Engineer: The target is a polymerase nucleotidyl transferase domain-containing protein from Lachnospiraceae.

Target sequence: MCTKSELKIVLQEVENASKQLYGDKLNKIILYGSYARGDNTEESDIDIMIILDGDIDDVKKMRSLTAEMASNISIEQEVFLSIVLRDKKHFEDSLDFLPFYQNIEREGITVYG

Starting minibinder: NKILEKVKERVKKDYEELKKLMKEMTPEMQKEYEKLAGGEEKAREMREKIQEAKKLLTKVEKMSDKEYLTEGHEILDELQDLKEYLEIVIALQ

The predicted pose of the binder on its target:
């Protein structure tokens, strides 16, 4: 169950953990999906995109640790947290072609960056 | 277990979406993309991504509850990555 107060706690934890994990490579954290649109329910997932400076190899190196972070926060806060990790160039290039990224650009809420 | 059921729900949804995209990548579309990709490196990349997708779909079909909890978040990011790749290839046809 995720209230507005619980959402704020989850987002703060994501920001804090992301700063520790990625350091200076952390470019942006974006909330998207139903919580960003405001049509969420009590059972809705929290959807996050993390954008790193650097390239695809930097993203690949961090994928398992990012998944561990998402899992730990999900268990601790009793809400499903989904994190998609991407490099900045991939995000920018995908805006031309992919509705997924176009929706995030239109509806996303910047948490950090 | 709410987290387990949520992870399973999300993984299974993305699994079905990836399966659909793989079916849209007919042998004819793959061959056409290889001819138009502008180099052997792009053609090789596509073949590797298709193999990755096949392996990931098979993995999801066999996942235990424990694997959903320990690997589910990473599996979701991988599923999304492969869906994105295939969507771009299909859009360029």
């Amino acid at each position: 169950m995720c209230t507005k107060s619980e959402l704020k706690i989850v987002l703060q934890e994501v920001e804090n953990a992301s700063k520790q994990l990625y350091g200076d490579k952390l470019n942006k954290i974006i909330l998207y999906g139903s919580y960003a649109r405001g049509d969420n329910t009590e059972e809705s997932d929290i959807d996050i995109m993390i954008i790193l400076d650097g390239d695809i190899d930097d993203v690949k190196k961090m994928r398992s640790l990012t998944a561990e972070m998402a899992s730990n926060i999900s268990i601790e806060q009793e809400v499903f947290l989904s994190i998609v990790l991407r490099d900045k160039k991939h995000f920018e290039d995908s805006l031309d072609f992919l509705p997924f990224y176009q929706n995030i650009e239109r509806e996303g809420i910047t948490v950090y960056g | 277990n709410k987290i387990l059921e949520k992870v399973k729900e999300r993984v299974k949804k993305d699994y079905e979406e990836l399966k659909k995209l793989m079916k849209e990548m007919t042998p004819e579309m793959q061959k056409e993309y290889e001819k138009l990709a502008g180099g052997e490196e792009k053609a090789r990349e596509m073949r590797e991504k298709i193999q990755e997708a096949k392996k990931l779909l098979t993995k999801v079909e066999k996942m235990s509850d424990k694997e959903y909890l320990t690997e589910g978040h990473e599996i979701l990011d991988e599923l999304q990555d492969l869906k994105e790749y295939l969507e771009i290839v299909i859009a360029l046809q």

Analyst: All structures and effects here come from computation, and none has been measured in an experiment.

Engineer: The first round puts H73→I, D77→G and E87→K into the binder. What happens?

Analyst: Predicted affinity falls, so the starting design remains the template. In the binder's fourth helix, H73 hydrogen-bonds to target S74 and the backbone of L81; isoleucine cannot, and only rests against A67 and S71. Glycine gives up the salt bridges from D77 to target R63 and R86, although binder D81 takes them over. K87 leans on target L98. The lost bonds or glycine's poor fit to a helix could be responsible, but the edits aren't separated.

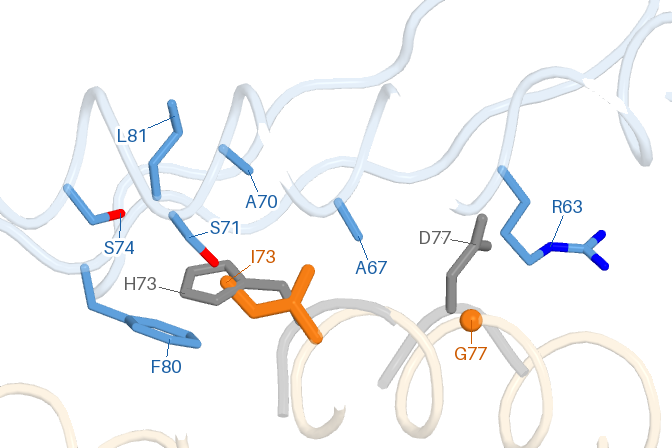
H73→I and D77→G near target R63, A67, S74 and L81, with old side chains gray, new ones orange and target residues blue. These views use one predicted model apiece and draw its polar contacts as dashes; the description keeps to bonds found in a majority of the models.

Engineer: What about V7→L, in the binder's first helix?

Analyst: Predicted binding is improved, and this becomes the template. Valine and leucine both sit against target F80, and binder I3 now reaches that ring too. The longer leucine probably covers the aromatic surface better, even though binder H73 loses its hydrogen bond to target S74.

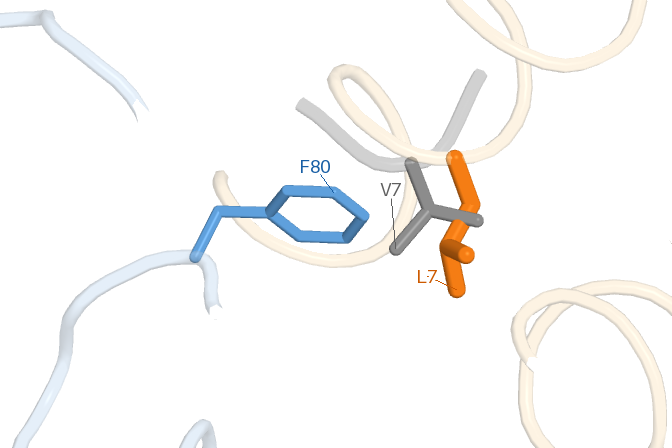
V7→L beside target F80.

Engineer: Next, K6→E, D77→S and E84→R together?

Analyst: They are predicted to destabilize the complex severely and aren't kept. No reliable binding arrangement emerges, so only the old contacts can be described. Binder K6 pairs with target D45, D77 with target R63 and R86, and E84 with target R86. Reversing the charges at 6 and 84 plausibly turns attraction into repulsion, while serine removes the charge at 77.

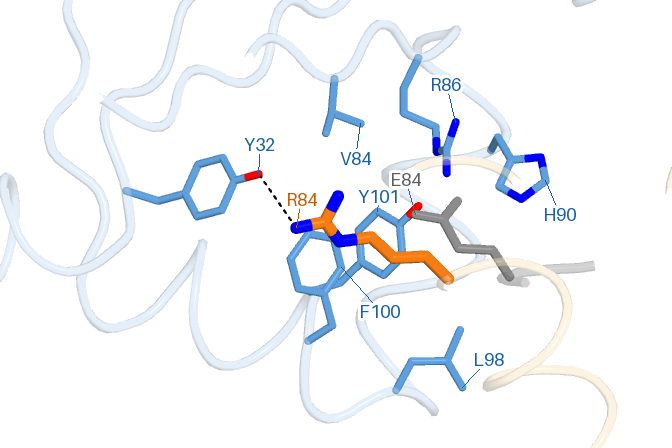
E84→R with target residues including R86, H90, L98 and Y101.

Engineer: And E84→R alone?

Analyst: Predicted affinity is much lower, so the template stands. The glutamate, on the fourth helix, forms a salt bridge with target R86 and hydrogen bonds with H90 and Y101. Arginine loses these and lies against target F100. This edit is damaging by itself, probably because a positive side chain suits the neighborhood of R86 poorly.

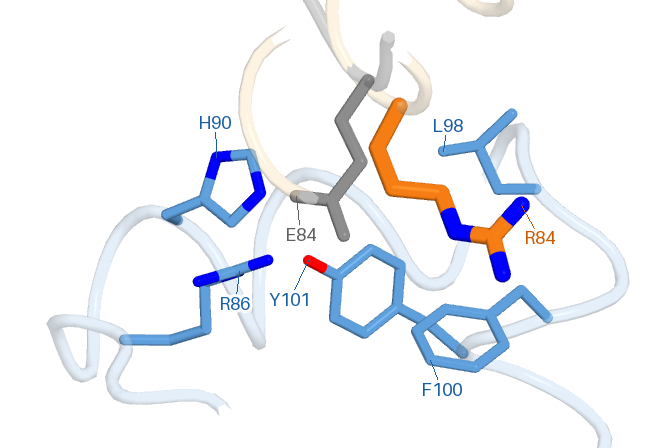
E84→R among target R86, H90, F100 and Y101.

Engineer: How do E32→R and D77→I fare?

Analyst: Predicted affinity rises, and both join the template. Isoleucine trades the aspartate's salt bridges and backbone hydrogen bond for nonpolar contact with target R63, T66 and A67. Meanwhile binder D81 pairs with target R63 and R86, so those charges still have a partner. That exchange may explain the gain, though it isn't isolated from the edit at binder position 32, which has no lasting target contact either way.

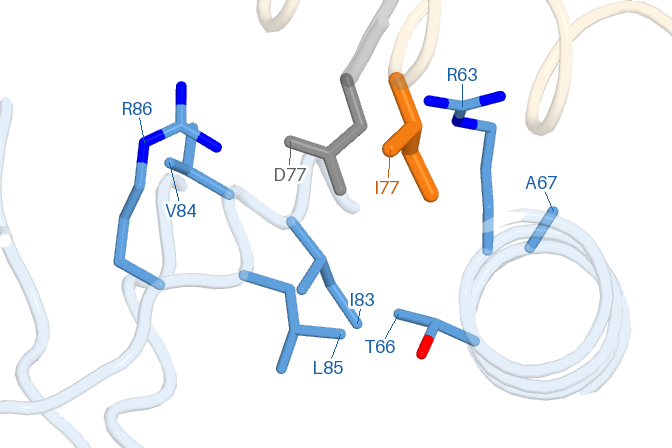
D77→I near target R63, T66, A67 and R86.

Engineer: What does K20→A do?

Analyst: It is predicted to be harmless but brings no gain, so the template keeps K20. Neither side chain at this first-helix position engages the target.

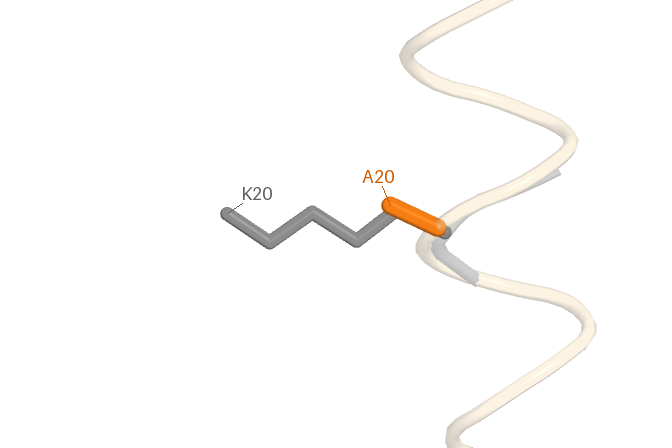
K20→A, with no target residue close enough to draw.

Engineer: Suppose the binder takes K49→N, I77→D and K83→I.

Analyst: Predicted binding is essentially unchanged, and the template stays. Binder positions 49 and 83 make no consistent target contact before or after. D77 recovers its salt bridges to target R63 and R86 and its bond to the L85 backbone, while leaving T66 and A67. Either polar or nonpolar contacts seem workable here, which cautions against crediting isoleucine alone for the earlier gain.

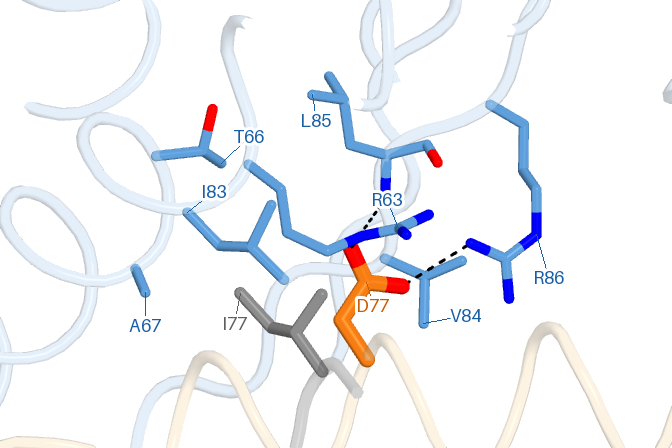
I77→D near target R63, T66, A67, L85 and R86.

Engineer: What about I77→V, E78→D and Q80→A?

Analyst: Predicted affinity falls sharply, so none is adopted. Each shortens a side chain on the fourth helix. V77 still meets target R63 but misses T66 and A67, and D78 loses the contact E78 has with R63. Binder Q80 only grazes the target to begin with. Binder E74 also slips off target R63 and A67, suggesting a cumulative loss of reach.

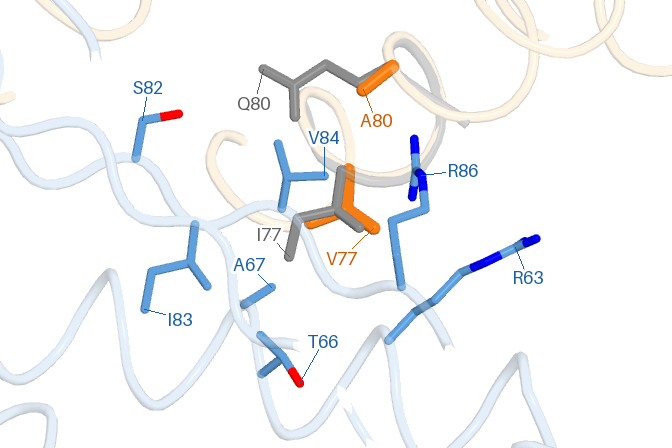
I77→V and Q80→A near target R63, T66, A67 and R86.

Engineer: And E84→K with A91→S?

Analyst: The pair is predicted to be very harmful and is dropped. K84 puts a positive charge beside target R86, where glutamate forms a salt bridge, and the hydrogen bonds to H90 and Y101 disappear. Binder A91 rests on target F97, which the more polar serine just brushes. Repulsion would fit the arginine result, though serine may contribute.

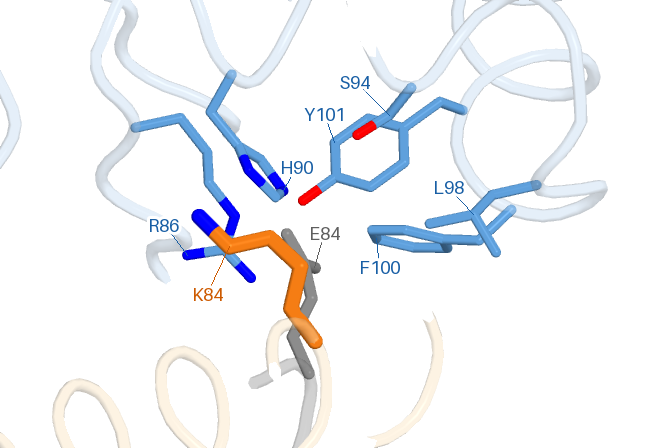
E84→K among target R86, H90 and Y101.

Engineer: What if R10→K, I77→K and E84→K come together?

Analyst: Predicted binding is greatly reduced, with no dependable placement of the binder, and the template stands. In the template, R10 pairs with target D45, touches F80 and hydrogen-bonds to S82. Lysine retains that charge, but the lysines at 77 and 84 would face target R63 and R86. Repulsion there is a reasonable guess.

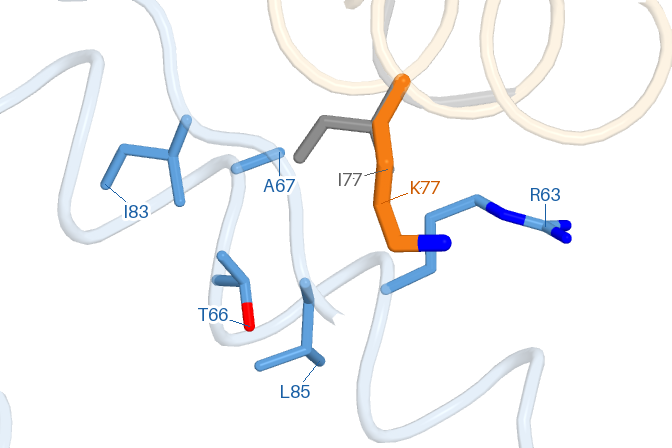
I77→K near target R63, T66 and A67, with the variant laid onto the earlier design's pose.

Engineer: How about L7→M and R10→N?

Analyst: Predicted affinity stays about level, so the template is retained. Methionine lies against target F80 as leucine does. N10 exchanges the salt bridge with target D45 for a hydrogen bond and loses F80 and S82. At least alongside methionine, the arginine appears dispensable.

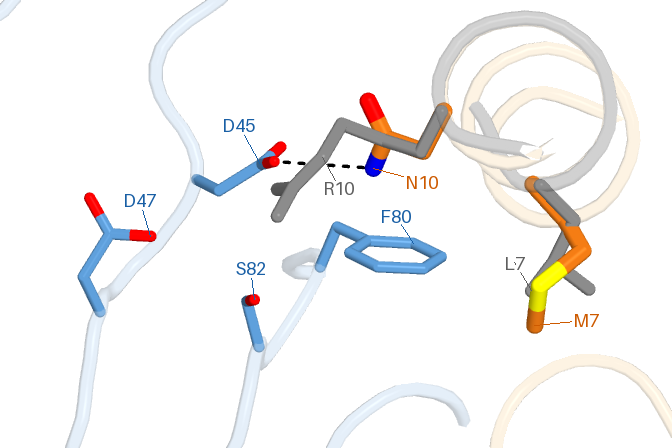
R10→N and L7→M near target D45, F80 and S82.

Engineer: Then R10→Q with E74→T?

Analyst: Predicted affinity is far lower, and neither is kept. Q10 hydrogen-bonds to target D45 and still touches F80. Binder E74 stretches along target R63, S64 and A67, whereas threonine hardly reaches that helix. Since asparagine at 10 is tolerated, I suspect the shortening at 74, where branched threonine also favors a helix less, but neither edit is tested alone.

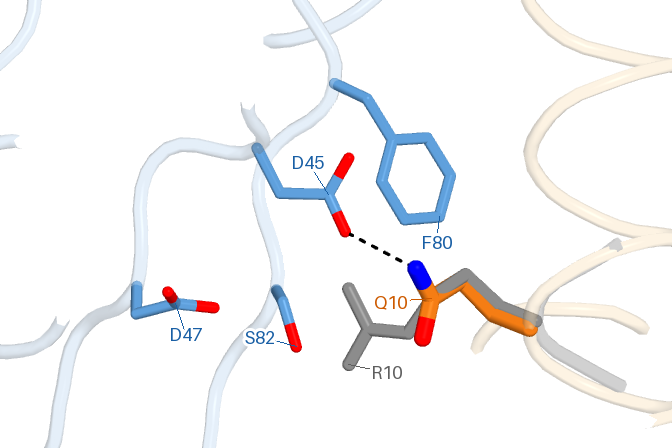
R10→Q near target D45, F80 and S82.

Engineer: What comes of L7→F and E84→Q?

Analyst: They are predicted to destabilize the complex strongly, leaving the template as it is. Q84 keeps a hydrogen bond to target Y101 but loses the links to R86 and H90. F7 still meets target F80, yet binder R10 and H73 come away from it. Crowding by the new ring and the loss of glutamate's interactions are both plausible causes.

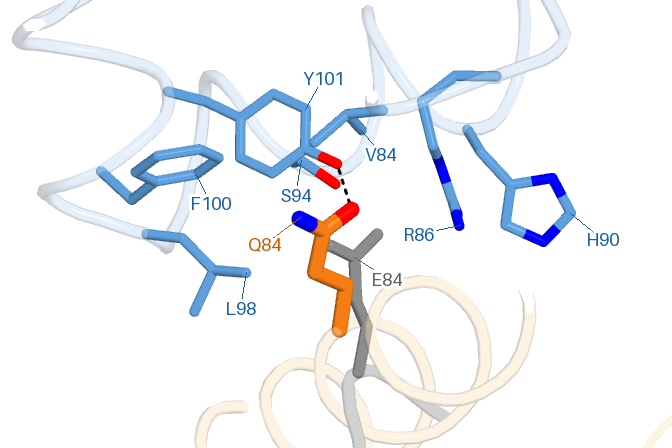
E84→Q among target R86, H90, F100 and Y101.

Engineer: And K12→I with R47→F?

Analyst: Predicted binding is about the same, so they aren't carried forward. These positions, in the binder's first and third helices, stay clear of the target, and the added hydrophobic side chains find no partner on it.

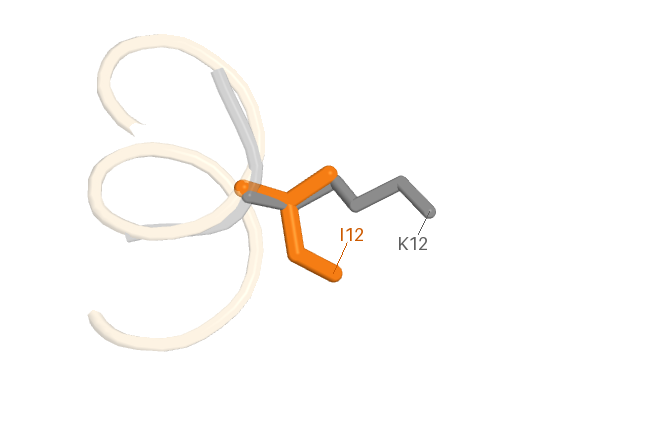
K12→I, with no target residue near enough to show.

Engineer: What about K2→R, I3→K and E84→Y?

Analyst: The set is predicted to be helpful and becomes the template. Y84 gives up the salt bridge but spreads across target R86, H90, S94, L98 and Y101 and hydrogen-bonds to the H90 backbone. A broad ring with a polar tip seems suited to this mixed surface. K3 leaves target S74 to hydrogen-bond with S71 and touch I75, while position 2 makes no persistent contact. Binder E45 also gains contact with target I56 and H90. This round alone can't divide the credit.

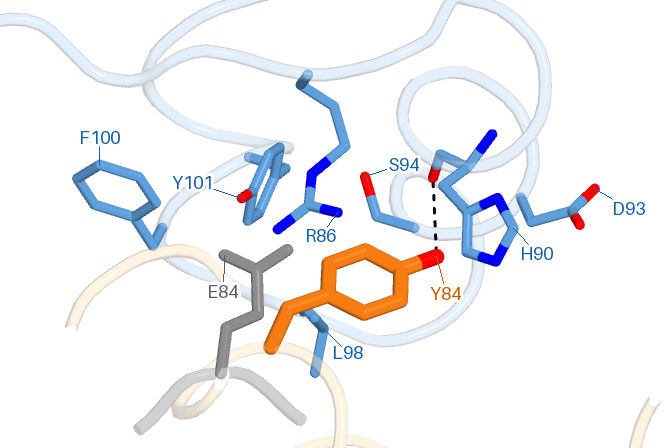
E84→Y among target R86, H90, S94, L98 and Y101.

Engineer: What does E78→I do on that template?

Analyst: Predicted affinity drops steeply, so E78 stays. Isoleucine still touches target R63 but cannot form the glutamate's salt bridge. Further along, binder D81 loses a backbone hydrogen bond with target R86, and Y84 loses its bond to H90. The charge pair may help hold the whole helix in position.

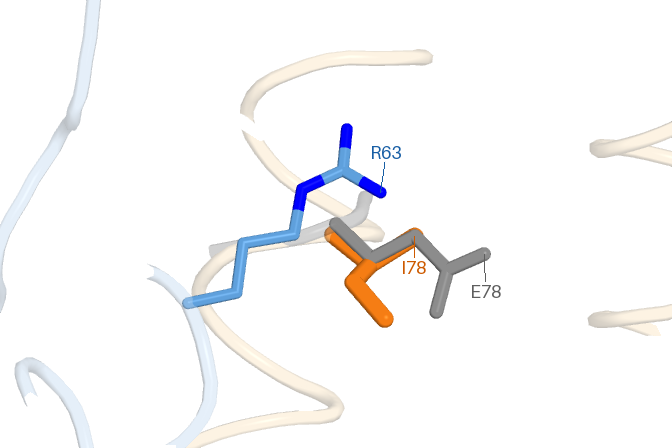
E78→I beside target R63.

Engineer: And reverting with Y84→E?

Analyst: Predicted binding is reduced, and the template keeps tyrosine. Glutamate regains its salt bridge to target R86 and its hydrogen bonds to H90 and Y101, but lacks the ring's contact with S94 and L98. Binder E45 also lets go of target I56 and H90. This single edit shows that tyrosine itself contributes to the predicted gain.

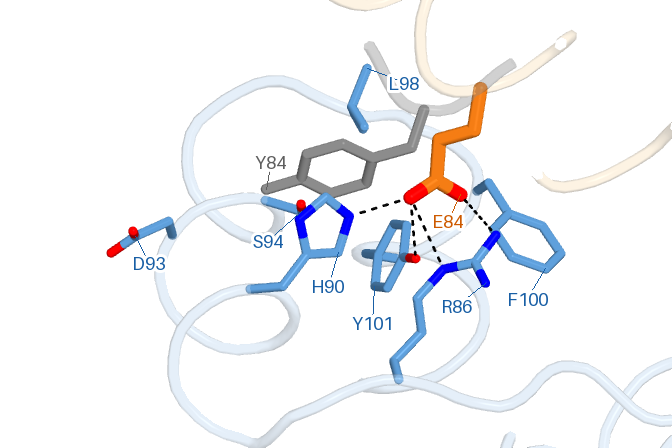
Y84→E among target R86, H90, S94, L98 and Y101.

Engineer: How does Y84→L compare?

Analyst: It is predicted to be very harmful and isn't adopted. Leucine touches target R86, F100 and Y101 but makes no hydrogen bond, and binder E45 and Y85 lose theirs to target H90. Hydrophobicity alone seems insufficient. Tyrosine and glutamate, the best residues tried here, both hydrogen-bond to H90.

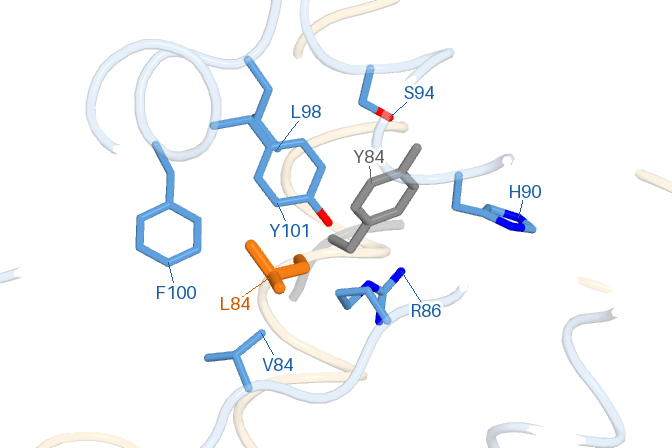
Y84→L among target R86, H90, F100 and Y101.

Engineer: Which design is best overall?

Analyst: The one carrying K2→R, I3→K, V7→L, E32→R, D77→I and E84→Y. Its predicted affinity is much higher than the starting design's, and its interface is modelled with confidence.

Final sequence: NRKLEKLKERVKKDYEELKKLMKEMTPEMQKRYEKLAGGEEKAREMREKIQEAKKLLTKVEKMSDKEYLTEGHEILIELQDLKYYLEIVIALQ

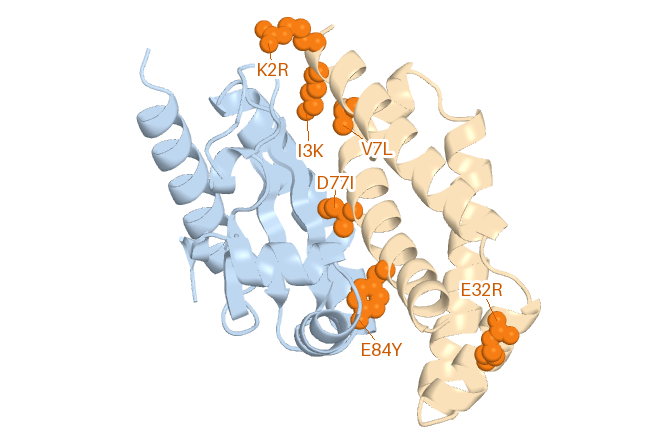
The final complex, with the target pale blue, the binder pale orange and side chains that differ from the start as orange spheres.

Engineer: What does this target want from a binder?

Analyst: The predictions favor a fourth helix that matches target R63 and R86 with acidic side chains at binder positions 78 and 81, keeps the long E74 against target R63, S64 and A67, and has isoleucine or aspartate at 77. At 84 they favor tyrosine, then glutamate, each bonding to target H90. Beyond it, nonpolar binder I88 and L92 cover target F97.

Target F80 is surrounded by binder H73, L76 and position 7, where leucine is favored and methionine appears acceptable. Binder K6 and R10 pair with target D45, though position 10 can tolerate a neutral hydrogen-bonding partner.

The predictions argue against arginine or leucine at 84 and isoleucine at 78. From combined edits, they also caution against lysine or glutamine at 84, lysine at 77, and shorter side chains at 74, 77 and 78 that lose their reach to the target.